The target is a DUF4468 domain-containing protein from Chitinophagaceae.

Target sequence: MRYLFLLAALLPFTVSFSQDVTLTKGETVNYLKKKLNEINGEYTVRIGAATSLDDKYVANPYLYFNESIITFSYSLYFRPYSTTSLPSLFCGYSFTFNPMYIDTIYAPSTGSGLMSVWLKRGNGKYVCTCSQYYPQFNKNESTSLISWPVPINDPDYANKIRKALLHLRDLLKAEDDPFGG

Starting nanobody, numbered sequentially along the chain: QVQLVESGGGLVQAGGSLRLSCAASGRTSSTNAMGWFRQAQGKEREFVATIFKKYGETYYTNSVKGRFTISRDDATNTVYLQMNSLKPEDTAIYYCAAASGAYVPFTFFDESYDYWGQGTQVTVSS

Modelled complex:
Amino acid sequence: MRYLFLLAALLPFTVSFSQDVTLTKGETVNYLKKKLNEINGEYTVRIGAATSLDDKYVANPYLYFNESIITFSYSLYFRPYSTTSLPSLFCGYSFTFNPMYIDTIYAPSTGSGLMSVWLKRGNGKYVCTCSQYYPQFNKNESTSLISWPVPINDPDYANKIRKALLHLRDLLKAEDDPFGG
Amino acid sequence: QVQLVESGGGLVQAGGSLRLSCAASGRTSSTNAMGWFRQAQGKEREFVATIFKKYGETYYTNSVKGRFTISRDDATNTVYLQMNSLKPEDTAIYYCAAASGAYVPFTFFDESYDYWGQGTQVTVSS
């Protein structure tokens, strides 16, 4: 009796619509974590000859999700001069935000490996902790902009991150106002 | 195509103030961020400040925060840099820069900006 009633009540919520049913929050977060692991150590933010900064690559990308809050972090390292040189840190970045406040996600510009995730005004926190040689870039402040690393010149990867973030936004909006309109 | 013209540079005593202007012309509806960079003699060009059309969001390099204020007049497509409490180390050529679309994920990268002015000299004497 109890299980049969619970099964009948749960089936509308737990039954997939088909083999192409959209991901849950947990599955979407796990997808984002998997995609981030793919770029560890392989990504370069290309900076043109007119700047003082060398090419940089992403290290230690990390995403933590608790109920409705993402903490997203990564470090940028200078490209080593040779295969025997150790890379040097430029800055470590950390962003804390609720994806339901995502407003617009823009593709990276040509040659850039950073995607712009815009939040509704002031709904993010930005912490930048930089090497002793770049203390002028240390920050701890509110932000509307999340800088999301993606492989240079890979629009398919960037689009998959965008779709996953927007999907997570929509799931969180539905939880916040399940009968909204 | 966007063209940027800076003005308002000059000589000022330490502790003084200047207001730089950057007038944008051409396809300005596509410029979503405008900002200022500066280059002191013998140094690399460095980020100063940026303002986005979106929310009027502003970003500053730490050395100018609290002294400089960036603002925008959408009616005239002009961006201003109000520089107060000027120091000799603020002496530089100041360049206006603009980015099309929303391709400015980090404000301090030169490559985030598609259009550049020719610069205006600011000299701060002791």
């Amino acid at each position: 009796m109890r299980y049969l009633f619970l099964l009948a009540a749960l089936l509308p919520f737990t039954v997939s619509f088909s083999q192409d049913v959209t991901l849950t929050k947990g599955e979407t977060v796990n997808y984002l974590k998997k995609k981030l692991n793919e770029i560890n150590g392989e990504y370069t933010v290309r900076i043109g000859a007119a700047t003082s900064l060398d090419d940089k690559y992403v290290a230690n990308p990390y995403l933590y999700f608790n109920e409705s809050i993402i903490t997203f972090s990564y470090s940028l390292y200078f490209r080593p001069y040779s295969t025997t040189s150790l890379p040097s840190l430029f800055c470590g970045y950390s962003f804390t935000f609720n994806p339901m406040y995502i407003d617009t996600i823009y593709a990276p510009s040509t040659g850039s490996g950073l995607m712009s995730v815009w939040l509704k005004r002031g709904n993010g926190k930005y912490v930048c902790t930089c090497s002793q040689y770049y203390p002028q870039f240390n920050k701890n402040e509110s932000t509307s902009l999340i800088s999301w690393p993606v492989p240079i010149n890979d629009p398919d990867y960037a689009n998959k991150i965008r779709k996953a973030l927007l999907h997570l936004r929509d799931l969180l909006k539905a939880e916040d106002d399940p009968f909204g309109g | 195509q966007v063209q940027l013209v800076e003005s308002g540079g000059g000589l000022v005593q330490a502790g003084g103030s200047l207001r730089l202007s950057c007038a944008a012309s051409g396809r300005t509806s596509s410029t979503n961020a405008m900002g200022w960079f500066r280059q002191a003699q013998g140094k690399e060009r460095e980020f100063v400040a940026t303002i986005f059309k979106k929310y009027g969001e502003t970003y500053y390099t730490n050395s100018v925060k609290g002294r400089f204020t960036i603002s925008r007049d959408d009616a005239t497509n002009t961006v201003y840099l109000q520089m107060n409490s000027l120091k000799p180390e603020d002496t530089a050529i100041y360049y206006c820069a603009a980015a099309s679309g929303a391709y400015v994920p980090f404000t301090f990268f030169d490559e985030s900006y598609d259009y550049w002015g020719q610069g205006t000299q600011v000299t701060v004497s002791s």

All structures and outcomes here are computational predictions, with no experimental check behind them.

The first step makes Lys54Val, Val104Leu, Pro105Val and Glu111Thr in the nanobody, for a predicted loss against the starting design. In CDR2, Lys54 forms a salt bridge with the target's Asp103 and lies against its Trp118, and valine has neither the charge nor the reach to replace it. In CDR3, Pro105 rests on the target's Leu114. The variant cannot be placed reliably, so its new contacts are unknown and the starting design remains the parent.

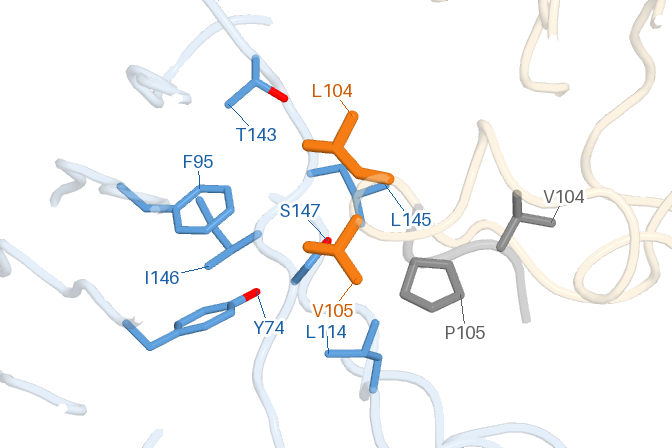
Pro105Val and Val104Leu are overlaid on the parent's pose near the target's Leu114, Leu145 and Ser147, with old side chains gray, new ones orange and target residues blue. These views use one predicted model apiece and draw its polar contacts as dashes; only those that persist from model to model count as bonds in the text.

Lys54Arg, Tyr55Gly, Tyr103Leu and Glu111Asp together are predicted to be very damaging. Tyr55 in CDR2 hydrogen-bonds to the target's Asp103 and Leu119 backbone while nestling against Lys120, Arg121 and Ser144. Arginine preserves the neighboring positive charge, but glycine removes this whole side chain, a likely cost. Again no dependable pose emerges.

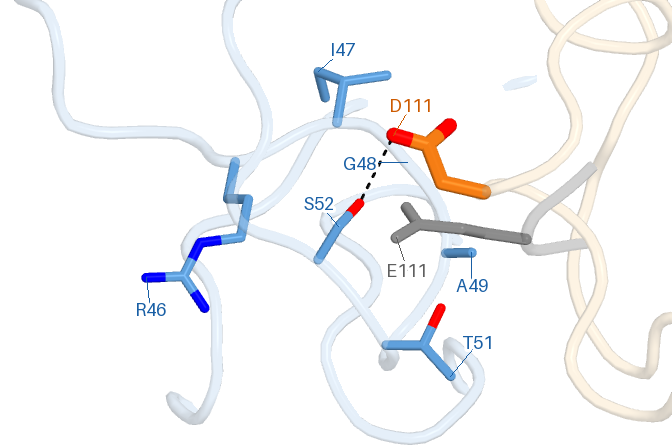
Glu111Asp is shown beside the target's Ile47, Gly48, Ala49 and Thr51.

Within CDR3, Ala102Pro, Tyr103Leu, Pro105Val and Phe109Leu give a predicted loss. In the parent, Ala102 makes a backbone hydrogen bond to the target's Ser116, Tyr103 covers target residues Ala107 to Ser109, and Phe109 touches Ile47. Moving a proline and removing two rings could reshape the loop, though the variant's placement is too uncertain to tell.

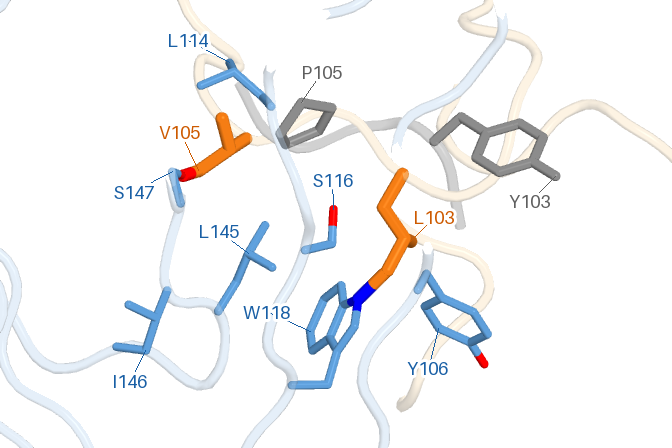
Tyr103Leu and Pro105Val appear with the target's Tyr106, Leu114 and Leu145.

A large predicted loss follows from Tyr55Asn, Tyr103Val, Phe106Asp and Glu111Asp. Phe106 in CDR3 sits against the target's Tyr93 and Leu114, a greasy spot where aspartate would be costly to bury. Asparagine at 55 can still form hydrogen bonds, but probably cannot span tyrosine's partners.

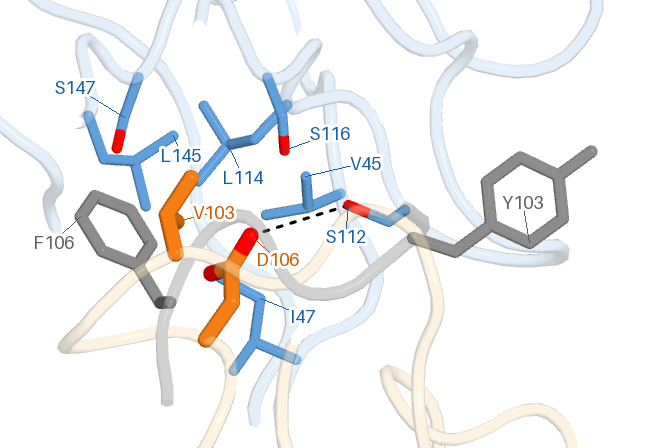
Phe106Asp and Tyr103Val are drawn near the target's Ile47, Leu114 and Ser116.

Phe52Arg, Ala102Val and Pro105Ile are also predicted to be strongly damaging. Phe52 in CDR2 lies on the target's Trp118 and Leu145, and arginine would bring a charge to that nonpolar contact. The two branched replacements may also crowd CDR3 against the target's sheet.

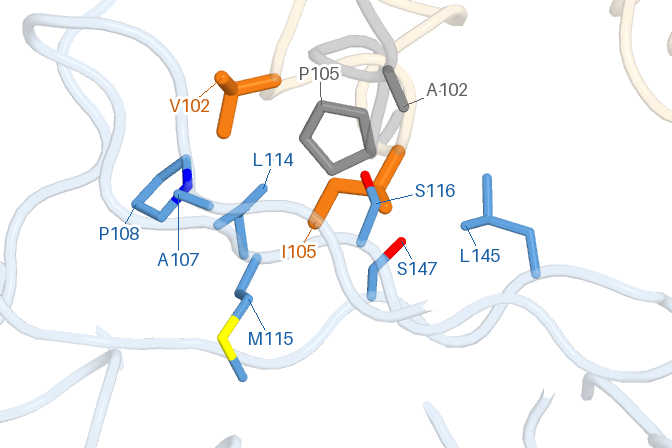
Pro105Ile and Ala102Val are overlaid near the target's Leu114, Ser116 and Ser147.

The combination of Phe52Val, Lys54Trp, Glu57His and Ala102Met brings a large predicted loss. Phe52, Lys54 and Glu57 all lean on the target's Trp118, and Glu57 also hydrogen-bonds to both the side chain and backbone of Ser144. Changing all three plausibly dismantles this CDR2 cluster, salt bridge included.

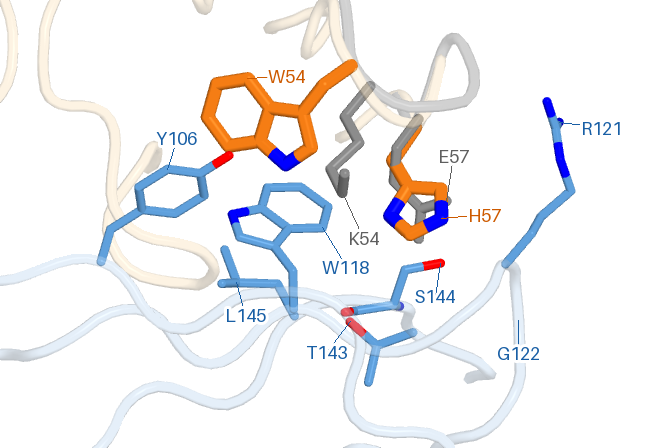
Lys54Trp and Glu57His are overlaid around the target's Trp118 and Ser144.

With Tyr55Asp, Gly56Asp and Pro105Met, the predicted loss is again large. Gly56 only grazes the target's Arg121, which might seem an inviting partner for an acid. But aspartate at 55 gives up the ring and would face the target's Asp103, where repulsion may replace a hydrogen bond.

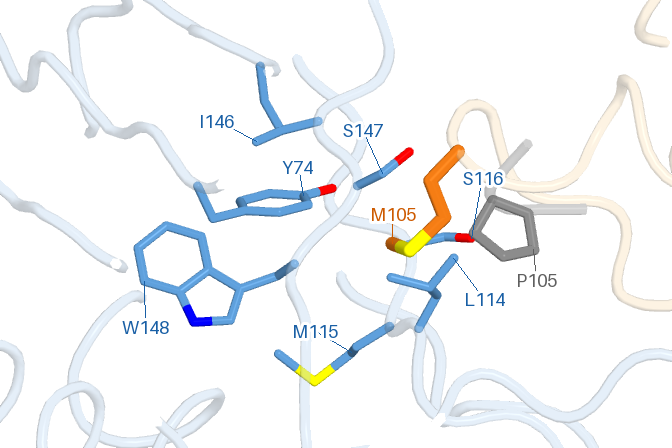
Pro105Met is overlaid beside the target's Leu114 and Ser147.

Next come Tyr55Phe, Tyr103His, Phe109Leu and Asp110Tyr, which are predicted to be damaging. Phenylalanine keeps the ring at 55 but lacks the hydroxyl for side-chain hydrogen bonds to the target's Asp103 and Leu119. Asp110 has no lasting contact to lose. The hydroxyl may matter, although the accompanying CDR3 mutations prevent a clean test.

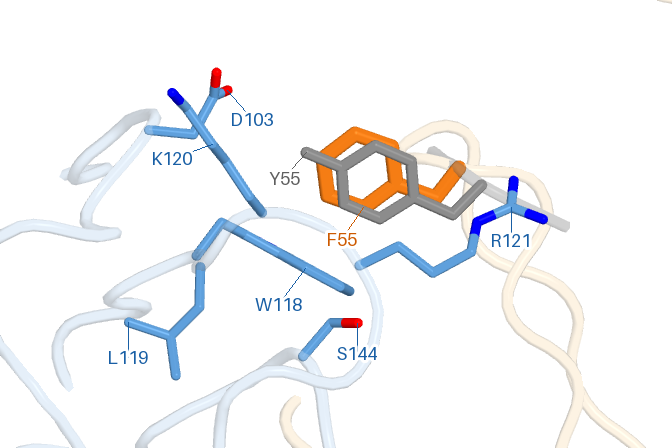
Tyr55Phe is shown among the target's Asp103, Trp118, Leu119 and Arg121.

Phe52Ile, Phe106Ile and Glu111Asn produce a predicted loss. The isoleucines stay hydrophobic, but may fit less well than flat rings against the target's Trp118 and Tyr93, respectively. Glu111 merely brushes the target's loop around Gly48, so its contacts explain little.

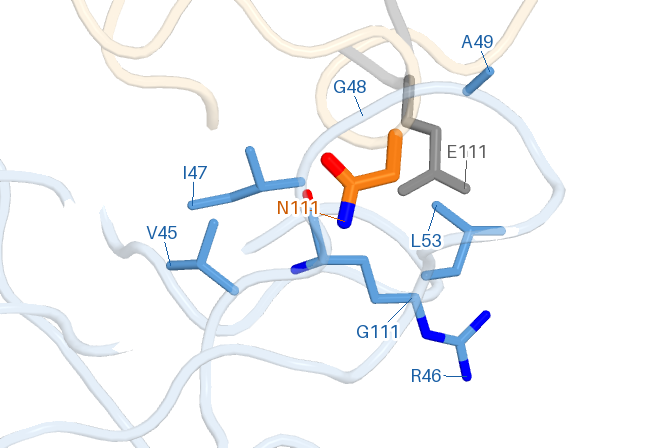
Glu111Asn appears next to the target's Ile47, Gly48 and Ala49.

Making Tyr59Gly, Phe108Ser and Glu111Asp is predicted to be damaging. Tyr59 in CDR2 hydrogen-bonds to the target's Thr143, and Phe108 in CDR3 meets its Phe137. Such small replacements presumably forfeit both contacts.

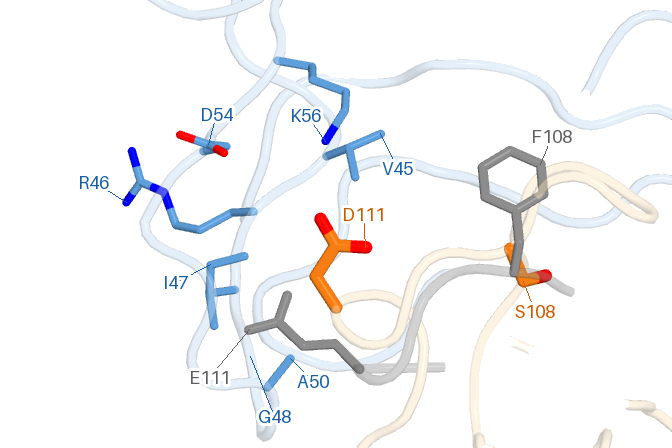
Glu111Asp and Phe108Ser are drawn with the target's Ile47, Asp54 and Lys56.

Tyr55Trp, Glu57Lys and Tyr103Phe amount to a large predicted loss. Tryptophan is bulkier than tyrosine and cannot reproduce its hydroxyl, while lysine cannot accept hydrogen bonds as Glu57 can at the target's Ser144. These seem likelier causes than the conservative change at 103. Like the variants before it, this one has no trustworthy pose and is set aside.

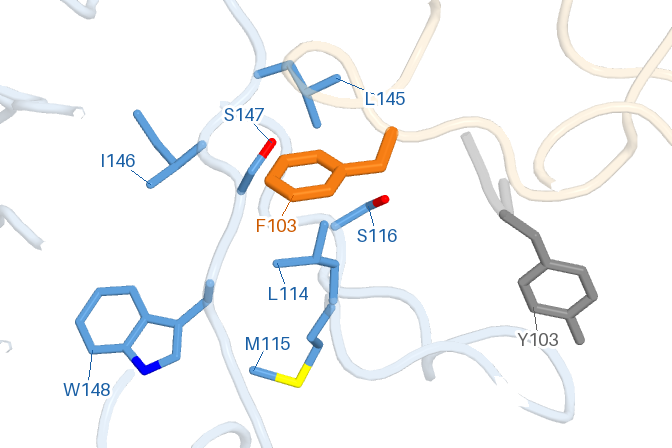
Tyr103Phe is overlaid near the target's Leu114, Ser116 and Leu145.

Val104Leu, Pro105Ala and Ser112Asp, all in CDR3, yield a predicted gain. Val104 only skims the target's Ser116 and Leu145, whereas the longer leucine settles onto Leu114. Ala105 now rests on the target's Leu145, where proline contacted Leu114 and Ser147. Position 112 has no consistent contact before or after.

The rest of the loop adjusts. Phe106 trades the target's Leu114 for Tyr126, Phe109 picks up Phe78, and Ala102 gives up its backbone bond to Ser116. Replacing the rigid proline may let CDR3 fit this hydrophobic surface better, but no mutation can be credited alone, and Val104Leu was also part of the first step's loss. All three are carried into the new parent.

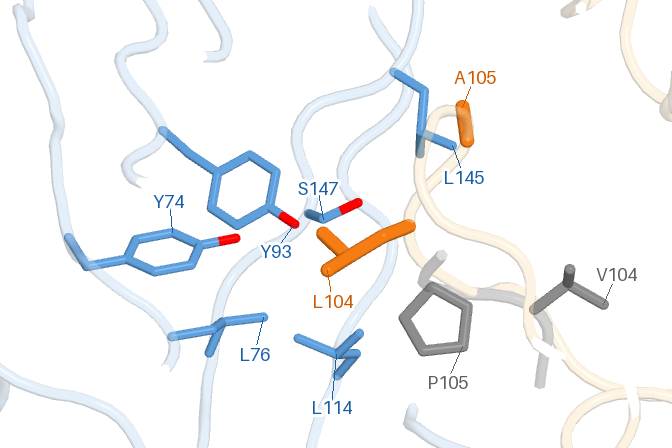
Pro105Ala and Val104Leu are superposed near the target's Tyr93, Leu114 and Leu145.

On this parent, Arg27Phe, Tyr59Ser, Ala105Val and Phe109Asn are predicted to be very damaging. Arg27 in CDR1 makes no regular contact, but Tyr59 now lies on the target's Tyr126, and Phe109 against its Lys56, Phe78 and Phe90. Small polar residues would probably lose that packing, and valine may be too bulky at 105.

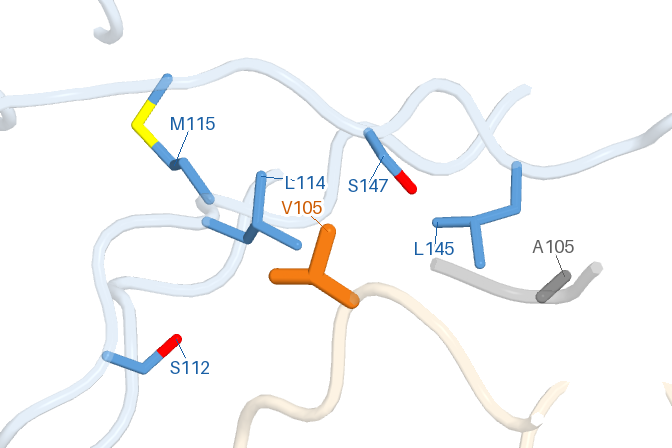
Ala105Val is overlaid beside the target's Leu114, Leu145 and Ser147.

Ser29Thr, Glu57Tyr, Phe106Ala and Phe109Leu lead to a large predicted loss. Ser29 has no persistent contact, while Phe106 sits among the target's Tyr93, Phe95, Tyr126 and Cys128. Alanine would leave that patch less covered, but tyrosine at 57 could just as well be responsible by upsetting the hydrogen bonds to the target's Ser144.

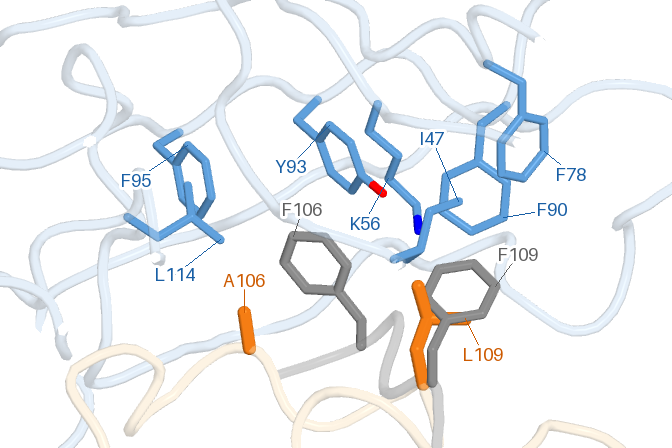
Phe109Leu and Phe106Ala are overlaid among the target's Phe78, Phe90, Tyr93 and Phe95.

For Lys54Asn, Leu104Phe and Thr107Phe, the result is a heavy predicted loss. Lys54 here adds a hydrogen bond to the target's Thr104 to its salt bridge, and asparagine is short and neutral. Two new rings may also overfill the CDR3 interface, where Leu104 already meets the target's Leu114 and Thr107 has no settled partner.

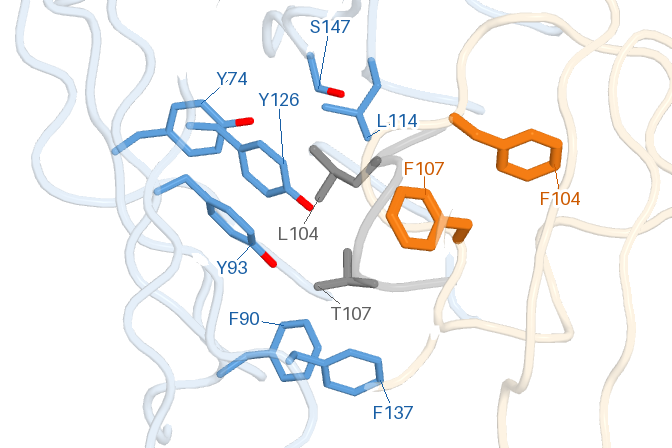
Leu104Phe and Thr107Phe are overlaid near the target's Tyr93, Leu114 and Phe137.

Lys54Met, Tyr55Arg and Ala105Ser are predicted to be severely damaging. Methionine mimics lysine's aliphatic stem but cannot pair with the target's Asp103, and arginine would put a positive charge beside its Lys120 and Arg121. Serine adds polarity against the target's Leu145. As in the preceding three steps, no pose is convincing and the parent stands.

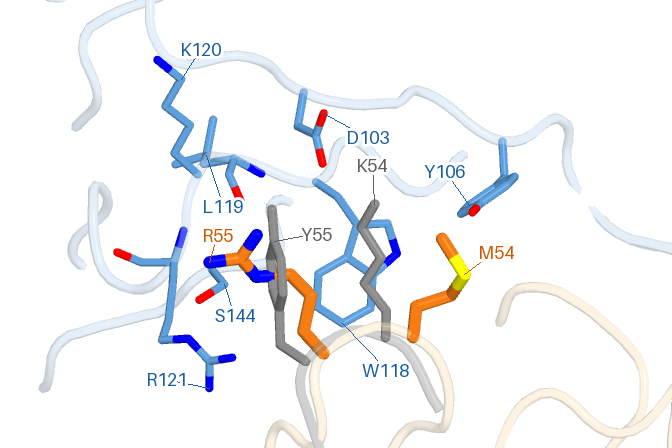
Tyr55Arg and Lys54Met are overlaid by the target's Asp103, Trp118 and Arg121.

Ala102Pro, Tyr103Leu, Phe106Gly and Phe109Leu in CDR3 deliver a large predicted gain. Ala102 hardly reaches the target in this parent, while proline lies against its Ser112 and Leu114. Position 103 stays peripheral. Gly106 surrenders phenylalanine's packing, and Leu109 keeps the target's Phe90 while exchanging Lys56 and Phe78 for Phe137. In the framework, Lys65 is no longer close to the target's like-charged Lys139, and Asn62 loses its packing on Gln136.

Shedding three rings may let the loop seat differently, with glycine allowing a turn and proline steadying it. Consistent with that, Thr107 now nestles among the target's Phe90, Cys91, Tyr93 and Phe137. Context appears important, since three of these mutations accompanied Pro105Val in the third step's loss. All four are kept in the parent.

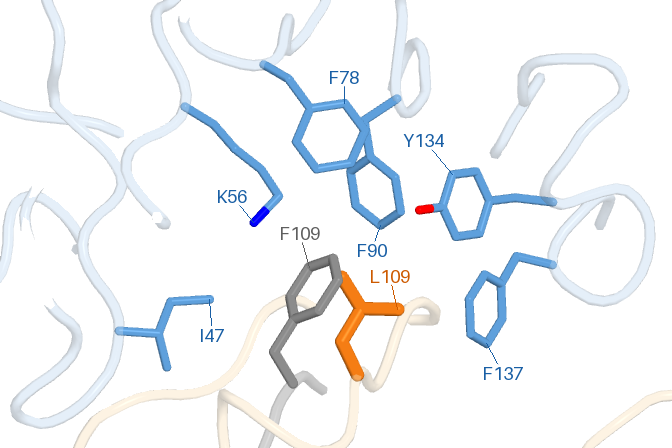
Phe109Leu is shown with the target's Lys56, Phe78, Phe90 and Phe137.

Tyr55Glu, Glu57Leu, Leu104Trp and Gly106Met cause a large predicted loss, with no reliable pose. Glutamate at 55 would confront the target's Asp103, and leucine at 57 has no polar group for its Ser144. Tryptophan may not fit where Leu104 meets the target's Tyr93 and Leu114, and methionine would restrict the backbone at 106.

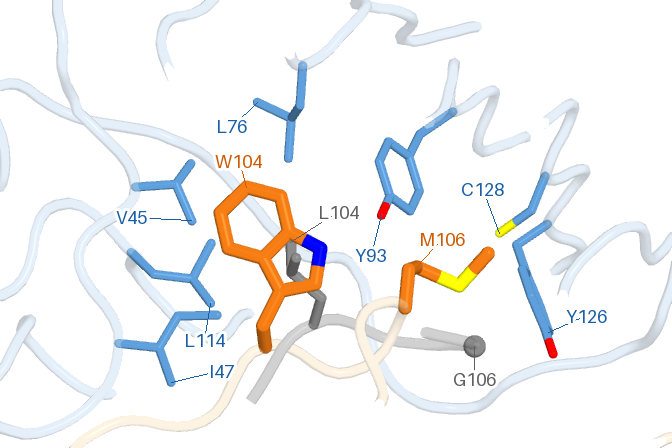
Leu104Trp and Gly106Met are overlaid near the target's Tyr93, Leu114 and Tyr126.

The best design is therefore the parent from the seventeenth step, a large predicted gain over the start with a confidently modelled interface. It carries Ala102Pro, Tyr103Leu, Val104Leu, Pro105Ala, Phe106Gly, Phe109Leu and Ser112Asp.

Final sequence: QVQLVESGGGLVQAGGSLRLSCAASGRTSSTNAMGWFRQAQGKEREFVATIFKKYGETYYTNSVKGRFTISRDDATNTVYLQMNSLKPEDTAIYYCAAASGPLLAGTFLDEDYDYWGQGTQVTVSS

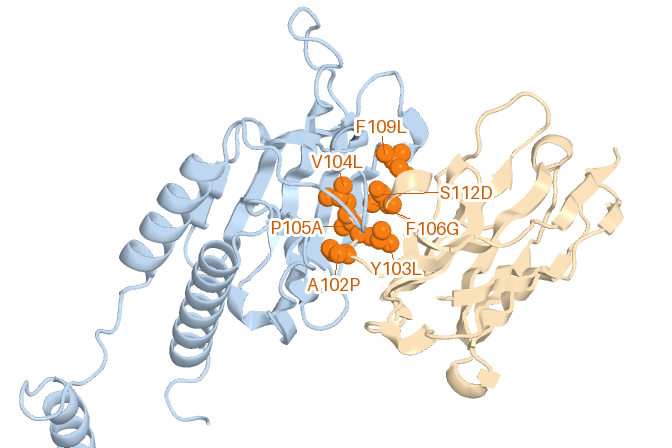
The whole final complex has the target in pale blue, the nanobody in pale orange and side chains that differ from the start as orange spheres.

The predictions favor an intact CDR2 around the target's Trp118: an aromatic ring at 52, lysine at 54 to pair with Asp103, tyrosine at 55 for both packing and hydrogen bonds, glutamate at 57 for Ser144, and tyrosine at 59 for Tyr126 and Thr143. Every variant altering these positions is a predicted loss, though none was changed alone. The framework lends support, with Phe47 on the target's Phe137 and Lys65 paired with its Glu141.

In CDR3, they favor modest, mostly nonpolar side chains. Pro102 and Leu104 share the target's Leu114, and Ala105 fits against Phe95 and Leu145 while its backbone bonds to Ser147. Glycine at 106 leaves room, Thr107 hydrogen-bonds to the target's Tyr93, Leu109 covers Phe90 and Phe137, and Asp112 rests on Ile47. The predictions suggest avoiding rings at 104 and 107, bulky or branched residues at 105, acids facing the target's Asp103, and charges on its hydrophobic patches. They also favor judging CDR3 mutations in combination, since the same substitution can appear in both a gain and a loss.